The starting design is a 121-residue nanobody that lies against a bacterial CENP-V/GFA domain-containing protein, using all three CDR loops and part of its framework. Every structure and binding outcome here is computed rather than measured.

Target: MGSARYEGSCHCGRVAYEVEVDLDKTITCNCSYCQRRGSVLAFSPAQAFTLLKGEEALTEYRFNTQKIQHLFCESCGIESFARASLPDGTPMVAINARCLSGVEPAELQPTLYDGRSR

Starting binder: EVQLVESGGGLVKPGGSLRLSCAASGFSDDIIVMAWFRQAPGKEREFVSAIIAGVSILYVDSVKGRFTISRDNAKNSLYLQMNSLRAEDTAVYYCAAEVYDEEDHTYSDYWGQGTLVTVSS

Predicted complex (target, then binder):
Amino acid sequence: MGSARYEGSCHCGRVAYEVEVDLDKTITCNCSYCQRRGSVLAFSPAQAFTLLKGEEALTEYRFNTQKIQHLFCESCGIESFARASLPDGTPMVAINARCLSGVEPAELQPTLYDGRSR
Amino acid sequence: EVQLVESGGGLVKPGGSLRLSCAASGFSDDIIVMAWFRQAPGKEREFVSAIIAGVSILYVDSVKGRFTISRDNAKNSLYLQMNSLRAEDTAVYYCAAEVYDEEDHTYSDYWGQGTLVTVSS
Repeated sequence: MGSARYEGSCHCGRVAYEVEVDLDKTITCNCSYCQRRGSVLAFSPAQAFTLLKGEEALTEYRFNTQKIQHLFCESCGIESFARASLPDGTPMVAINARCLSGVEPAELQPTLYDGRSR
Repeated sequence: EVQLVESGGGLVKPGGSLRLSCAASGFSDDIIVMAWFRQAPGKEREFVSAIIAGVSILYVDSVKGRFTISRDNAKNSLYLQMNSLRAEDTAVYYCAAEVYDEEDHTYSDYWGQGTLVTVSS
């Protein structure tokens, strides 16, 4: 599969984007936040991501050292992507692969990242 | 104590190859990000490549197809295979690691001291 270009959106369509991402390399996380959300995550540098519309519809949630900006559509509540940074501050995105067009979630083979037992 | 030690830098001709290594020791928690950054003389440090959650691999566009990042979990080491080197790749290369502490909900960043790569005709 490798890296490819996808379109993503929230459920109602107010938030939409394009991203280049490798869906062979996805994760699920069992930390308290991810357990409740159920996202299948893939990561890309910010320059591989373009928000097409809906900046004004995004609502933010941050709960840790402000490293990850969780973004939800204010209308439908879906977090279709989050913004984050690398150790030097370089911006990146975490993509909810369930929100990508043409992607069947059951066909993803995510690796479990164990965020609780550490 | 936590340490990151880079090695493998040196002088190489354009078109040549080098393999950088980063040995990580003293980490008690899982490392969520391991990454390479570089800083050329007179320039700001820039991102080169990263492995996130042990599986996601990112590259800056300028090195795609030429550099390959990898991690050896048994040796707790990070590698950067650099092929088709160019003069603009000349820089000090830094290894960095990010650890997430679930108990405190905090991130901690660690940096090595760097290894010099010089690409010169």

Numbering runs sequentially along each chain, without an antibody scheme, and residues are the binder's unless marked as the target's.

CDR2 covers a largely hydrophobic strand surface around target Ile27, Phe43 and Met92, while CDR1 reaches target Tyr113 and Arg118. Framework residues Phe37, Phe47 and Trp111 rest on the stretch around target Pro87. In CDR3, Glu98 and Asp109 form salt bridges with target Lys67. Each mutant is built on, and compared with, the best design so far, called the reference.

Q: A colleague expects Glu98Ala with Asp109Glu to bind more poorly than the reference. Is that so?

A: No, predicted binding is comparable. Ala98 gives up its salt bridge to target Lys67, while Glu109 keeps the other one and still leans on target Pro87. One acid beside this lysine seems sufficient. The starting design remains the reference.

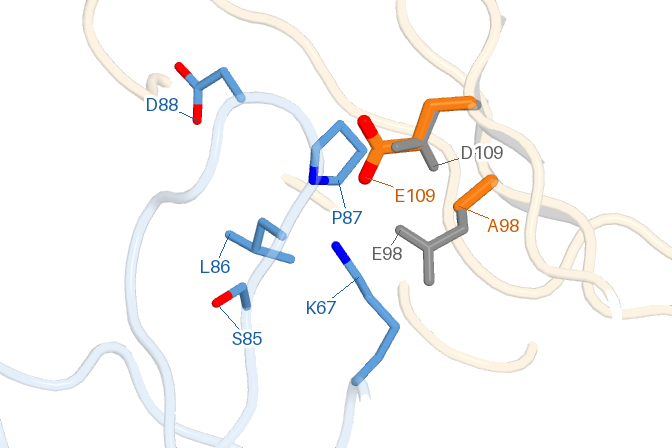
Glu98Ala and Asp109Glu near target Lys67 and Pro87, with old side chains gray, new ones orange and target residues blue. In every panel, a dashed line is a polar contact in that particular model; a bond that most other predictions lack is treated as absent in the text.

Q: Does binding drop with Ile52Phe and His105Arg?

A: Yes, it is predicted to drop. In CDR2, Phe52 keeps target Phe43 and Met92 and adds target Leu86. In CDR3, Arg105 reaches target Phe63 and makes a backbone hydrogen bond with target Asn64. Asp30 loses its packing against target Arg118, but the contacts mostly grow and do not explain the decline.

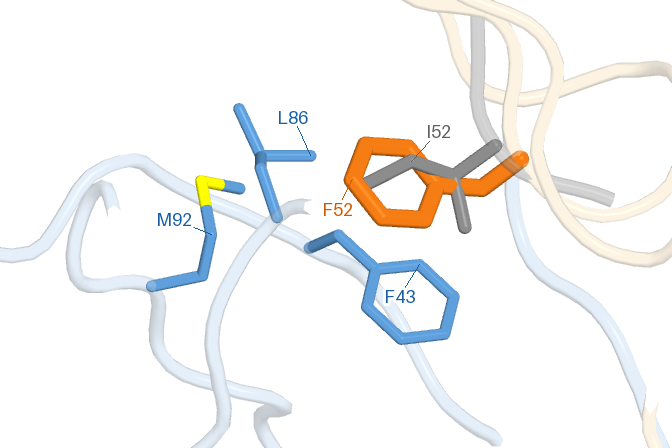
Ile52Phe beside target Phe43, Leu86 and Met92.

Q: Would Ile32Phe with Ala53Met bind more weakly or more strongly?

A: More strongly, the prediction says, and this mutant becomes the reference. Ala53 touches target Ile27 and Tyr113; the longer, flexible methionine also reaches target Cys29 and Phe43. Phe32 in CDR1 only grazes target Tyr113, where isoleucine rested. Fuller hydrophobic packing at 53 is a plausible cause, though neither mutation is tested alone.

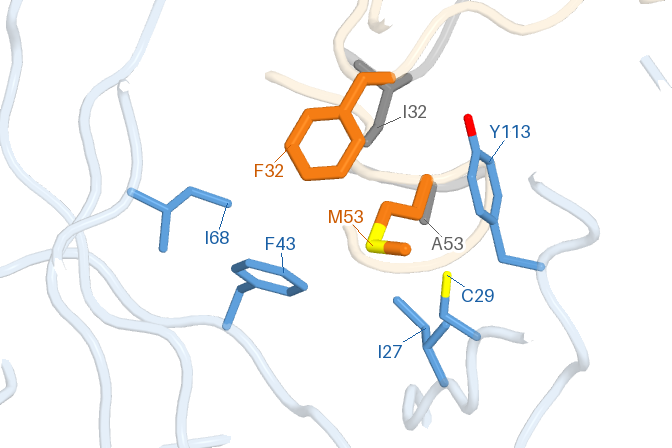
Ile32Phe and Ala53Met among target Ile27, Cys29, Phe43 and Tyr113.

Q: Is Phe32Leu with Asp109Gln likely to hurt the interaction?

A: No, the modelled interaction stays about the same. Leu32 restores packing against target Tyr113. Neutral Gln109 loses the salt bridge to target Lys67 but stays against target Pro87, suggesting that the charge at 109 is dispensable here.

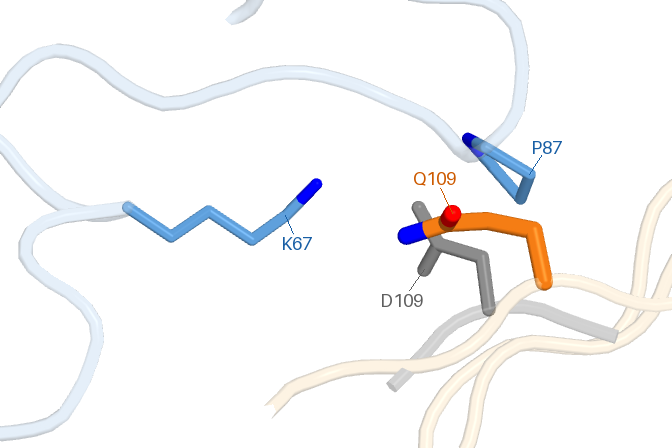
Asp109Gln beside target Lys67 and Pro87.

Q: How do Ile52Phe and Ala96Lys alter the interaction?

A: The predicted interaction is greatly diminished. No reliable bound arrangement emerges, so there are no new contacts to read. In the reference, little Ala96 in CDR3 sits against target Pro87, and a long, charged lysine may not fit there.

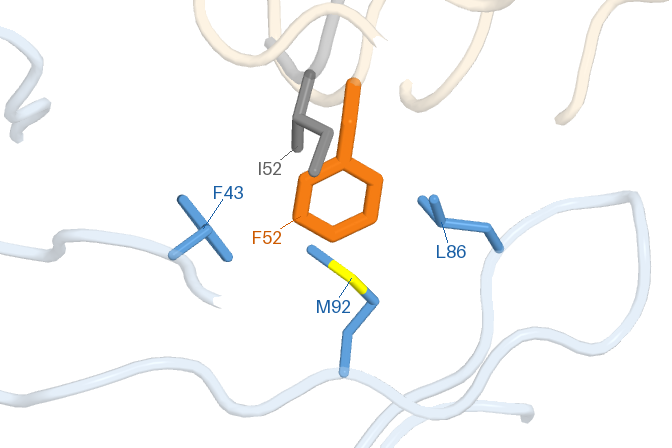
Ile52Phe with target Phe43, Leu86 and Met92.

Q: Is Asp30Asn with Leu58Val worth synthesizing for tighter binding?

A: Probably not; computed binding looks unchanged. Asn30 in CDR1 settles against target Arg118, which aspartate only brushes in the reference. In CDR2, the shorter Val58 keeps target Pro45 and trades target Phe43 and Ser44 for target Met92.

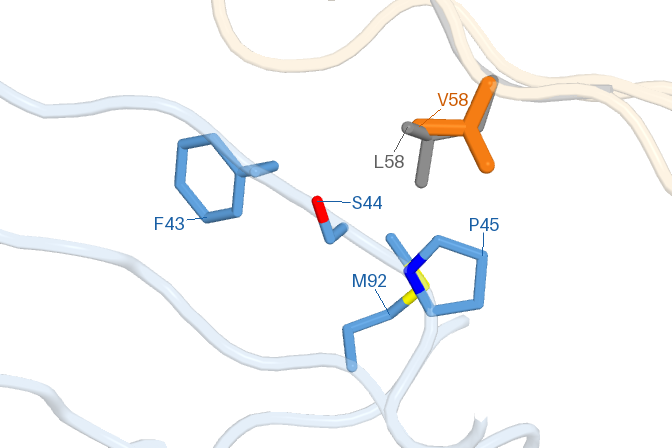
Leu58Val near target Phe43, Ser44, Pro45 and Met92.

Q: My colleague thinks Glu98Tyr with Glu102Asp binds more poorly than the reference. Do you agree?

A: Yes, the prediction sides with your colleague. Tyr98 lies against target Lys67 and Pro87 but cannot form glutamate's salt bridge. Asp102, also in CDR3, preserves the hydrogen bonds to target Ser32. Since Ala98 loses the same bridge without evident cost, tyrosine's bulk is a likelier suspect than the missing charge.

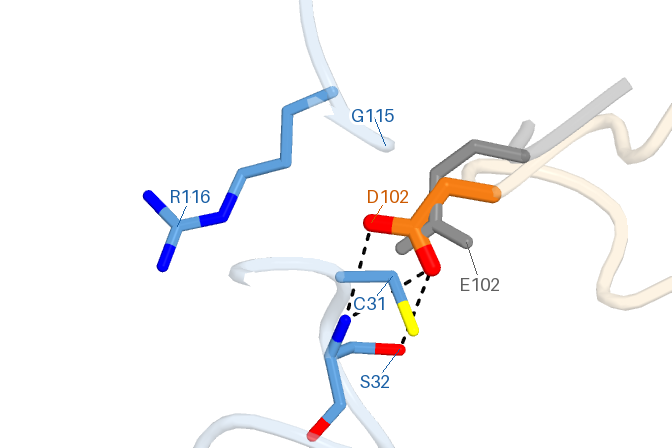
Glu102Asp near target Cys31 and Ser32.

Q: With Met53Ile and Asp109Trp, does binding drop?

A: Yes, predicted binding drops sharply. Branched Ile53 loses target Cys29 and Phe43, leaving only the partners alanine had. Trp109 keeps target Pro87 without the salt bridge to target Lys67, and Ala96 comes off that proline. Shorter reach at 53 and crowding at 109 could both contribute.

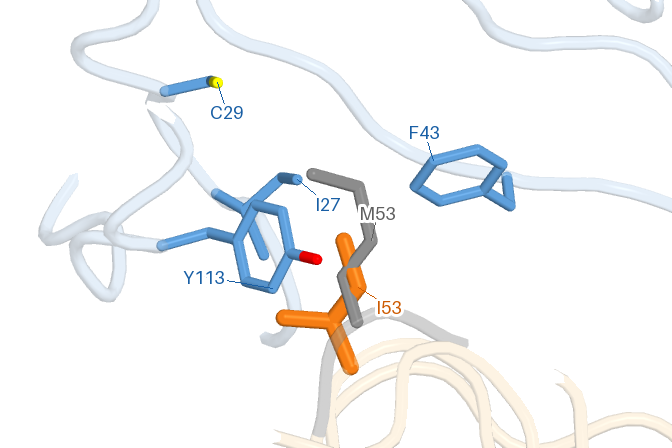
Met53Ile among target Ile27, Cys29, Phe43 and Tyr113.

Q: Would Glu102His with His105Arg make binding weaker or stronger?

A: Probably neither; the predictions are roughly equal. His102 exchanges the hydrogen bonds to target Ser32 for contact with target Arg118. Arg105 leaves target Phe63 and Asn64 and merely skims target Thr65. These CDR3 contacts appear to carry little weight.

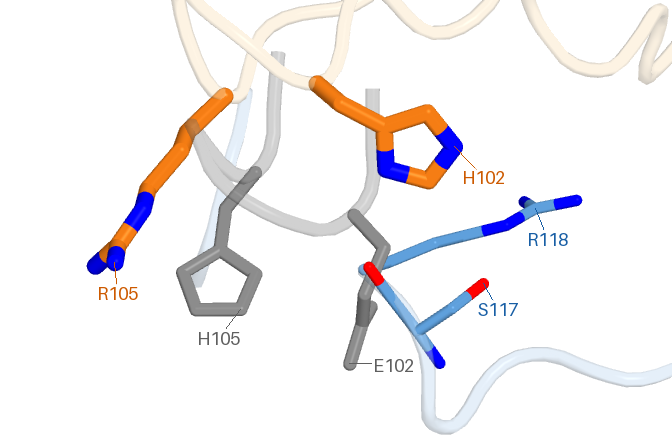
Glu102His and His105Arg near target Ser117 and Arg118, with the old binder laid onto the new pose.

Q: Could you tell me whether Val55Leu with Asp109Leu is likely to hurt?

A: Yes, it is predicted to hurt badly. Leu55 in CDR2 touches target Lys25, Ile27 and Thr111, just as valine does. Leu109 loses the salt bridge to target Lys67, while Ala96 and Trp111 both part from target Pro87. Because glutamine is tolerated at 109, that disturbed packing may matter more than the charge.

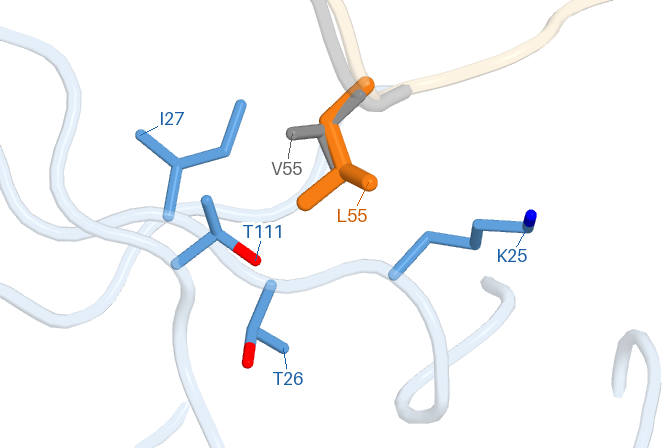
Val55Leu beside target Lys25, Ile27 and Thr111.

Q: What do Val33Tyr and Asp109Glu do to the interaction?

A: The computed interaction is much diminished. Glu109 retains aspartate's contacts and is tolerated alongside Ala98, so suspicion falls on Tyr33 in CDR1. Its large ring presses against target Pro87, which valine scarcely reaches, and may crowd that spot. Met53 also loses target Cys29.

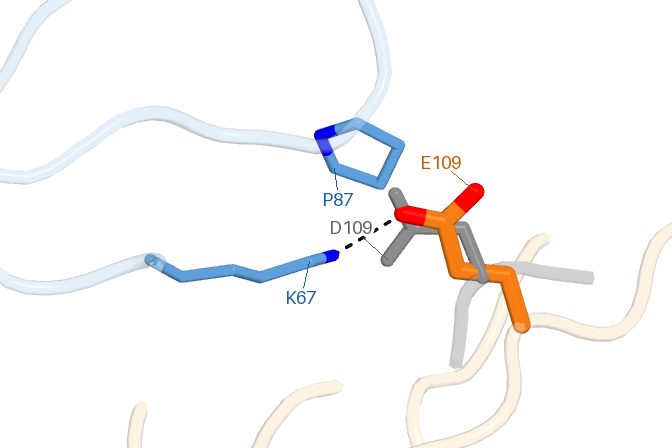
Asp109Glu beside target Lys67 and Pro87.

Q: If tighter binding is the goal, is Asp30Asn with Ile52Phe worth making?

A: No, it is expected to bind worse. Asn30 turns glancing contacts into packing against target Tyr113 and a hydrogen bond to the backbone of target Gly115. Phe52 again adds target Leu86. These gains leave the result unexplained.

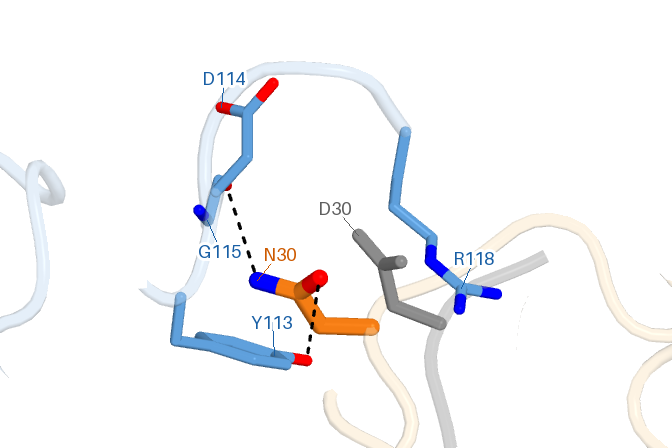
Asp30Asn near target Tyr113, Gly115 and Arg118.

Q: Is it true, as a colleague suspects, that Ile52Phe with Leu58Val binds more poorly than the reference?

A: No, it is predicted to bind more strongly, and it becomes the reference. Phe52 spans target Phe43, Leu86 and Met92. Val58 keeps leucine's partners, target Phe43, Ser44 and Pro45, and adds target Met92. Phe32 now reaches target Phe43 and Ile68 too.

Neither mutation brings a gain in its earlier pairings. Both face the same hydrophobic patch, so perhaps the smaller residue at 58 lets the larger ring at 52 settle.

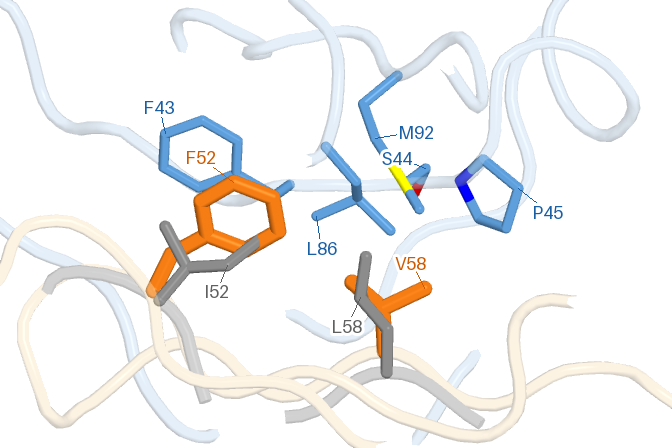
Ile52Phe and Leu58Val against target Phe43, Pro45, Leu86 and Met92.

Q: Does binding fall with Ser56Asn and Glu102His?

A: No, it holds steady in the prediction. Ser56 in CDR2 hydrogen bonds to the backbone of target Phe43; asparagine keeps that bond and adds one to the backbone of target Lys25. His102 swaps a hydrogen bond with target Ser117 for one to the backbone of target Arg118. The reference stays.

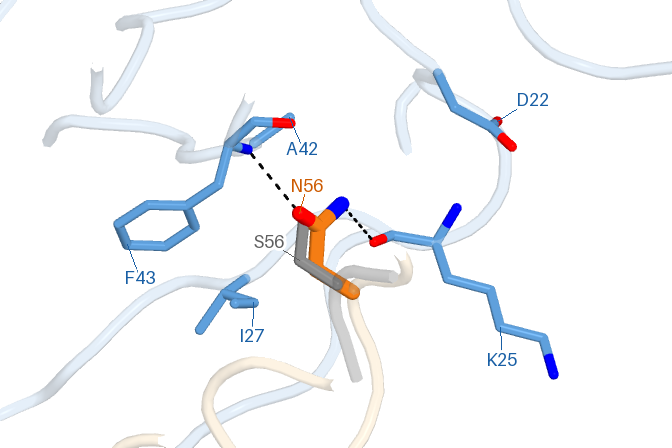
Ser56Asn near target Lys25, Ile27, Ala42 and Phe43.

Q: Would Phe27Lys with Thr106Ser bind more weakly than the reference, or more strongly?

A: Probably neither; modelled binding is about equal. Position 27 in CDR1 has no lasting contact with the target before or after. Ser106 in CDR3 touches target Thr65 as threonine does, so the missing methyl seems unimportant.

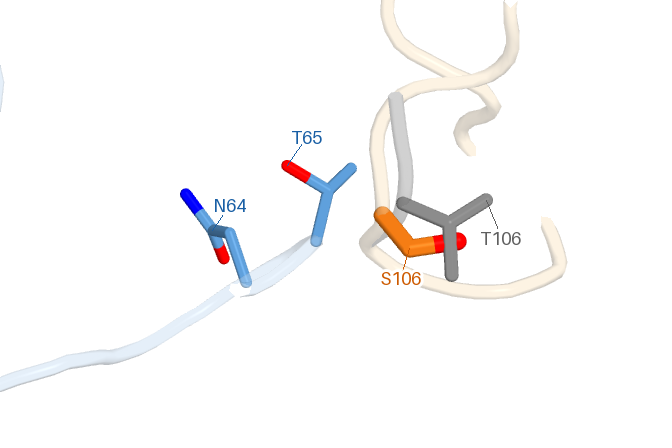
Thr106Ser beside target Asn64 and Thr65.

Q: Are Phe32Tyr and Val58Tyr likely to hurt the interaction?

A: Yes, the predicted damage is large. Tyr32 keeps target Phe43 but loses target Ile68. Tyr58 retains valine's partners and hydrogen bonds to the backbone of target Phe43, while Ser56 loses its bond there. Framework Lys64 also loses a salt bridge with target Glu20. The patch may be overfilled, though either tyrosine could be responsible.

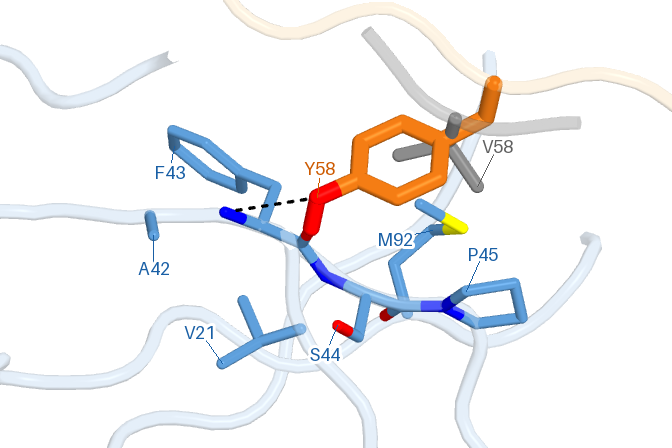
Val58Tyr among target Phe43, Ser44, Pro45 and Met92.

Q: How does the interaction change with Asp30Gln and Val55Asp?

A: It is predicted to weaken greatly. Asp55 gives up valine's packing on target Lys25, Ile27 and Thr111, making just a backbone hydrogen bond with that lysine. Gln30 bonds to target Tyr113 and Asp114 but loses a salt bridge to target Arg118, and the whole binder shifts. A charge on a largely nonpolar surface is a plausible cause.

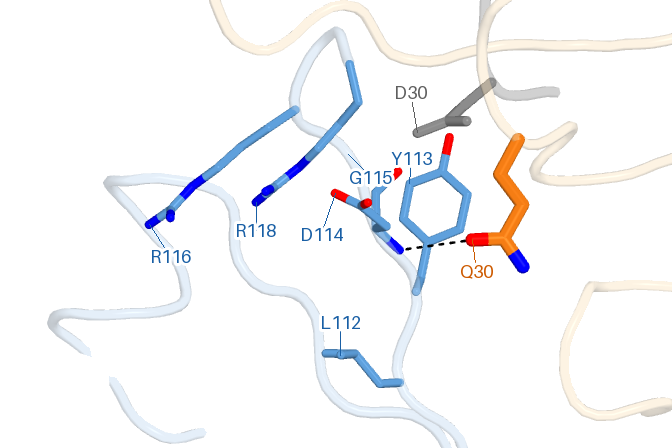
Asp30Gln near target Tyr113, Asp114 and Arg118.

Q: Would Ile31Val with Ser56Asn be worth synthesizing for tighter binding?

A: Yes, likely so: predicted binding improves, and this becomes the reference. Asn56 again links the backbones of target Lys25 and Phe43, a job suited to an amide that both donates and accepts hydrogen bonds. Val31 in CDR1, like isoleucine, hardly meets target Tyr113, but neighboring Asp30 gains a hydrogen bond to it. Since Asn56 brings no gain alongside His102, the credit stays with the pair.

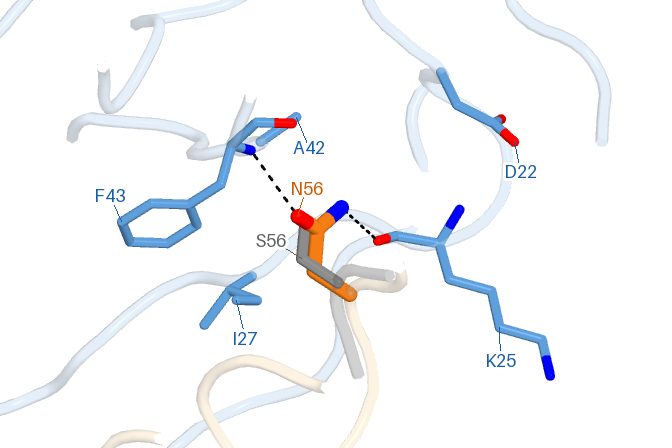
Ser56Asn beside target Lys25, Ile27, Ala42 and Phe43.

Q: A colleague reckons Glu98Tyr with Asp109Ile binds more poorly than the reference. What is your view?

A: Yes, it is predicted to bind far more poorly. Tyr98 keeps target Lys67 and adds target Pro87, while Ile109 loses aspartate's hold on that proline. Neither acid forms a salt bridge in this reference, so a poorer fit seems the likelier explanation. Farther away, Phe47 leaves target Thr90 and Lys64 loses its bridge to target Glu20.

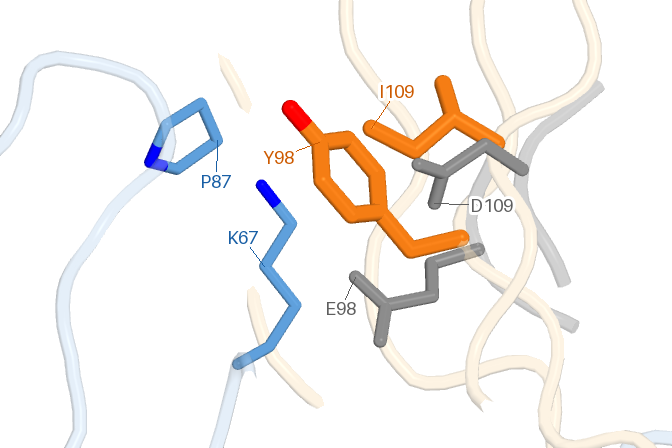
Glu98Tyr and Asp109Ile near target Lys67 and Pro87, with the old binder laid onto the new pose.

The best design carries Ile31Val, Ile32Phe, Ile52Phe, Ala53Met, Ser56Asn and Leu58Val. It is predicted to bind far better than the start, with a confidently modelled interface.

Final binder: EVQLVESGGGLVKPGGSLRLSCAASGFSDDVFVMAWFRQAPGKEREFVSAIFMGVNIVYVDSVKGRFTISRDNAKNSLYLQMNSLRAEDTAVYYCAAEVYDEEDHTYSDYWGQGTLVTVSS

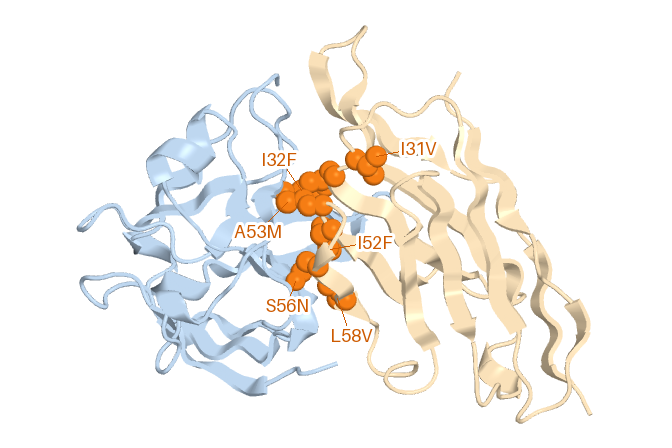
The final complex, with the target pale blue, the binder pale orange and side chains that differ from the start as orange spheres.

For this target, the predictions favor a closely fitted hydrophobic CDR2 over target Ile27, Phe43, Leu86 and Met92. That means a long, flexible Met53, a nonpolar Val55, and aromatic Phe52 together with compact Val58, flanked by Phe32 from CDR1. Asn56, favored alongside Val31, bonds to the target's backbone, and Asp30 engages target Tyr113 and Arg118. Around target Pro87, the predictions favor keeping Phe37 and Trp111, small residues at 33 and 96, and a polar residue at 109. Positions 27, 102, 105 and 106 look more forgiving.

Because mutations come in pairs, the warnings are inferences. The predictions argue against charge at 55, Phe52 without Val58, tyrosines at 32 and 58 together, bulk at 33, 96 or 98, and hydrophobic side chains at 109.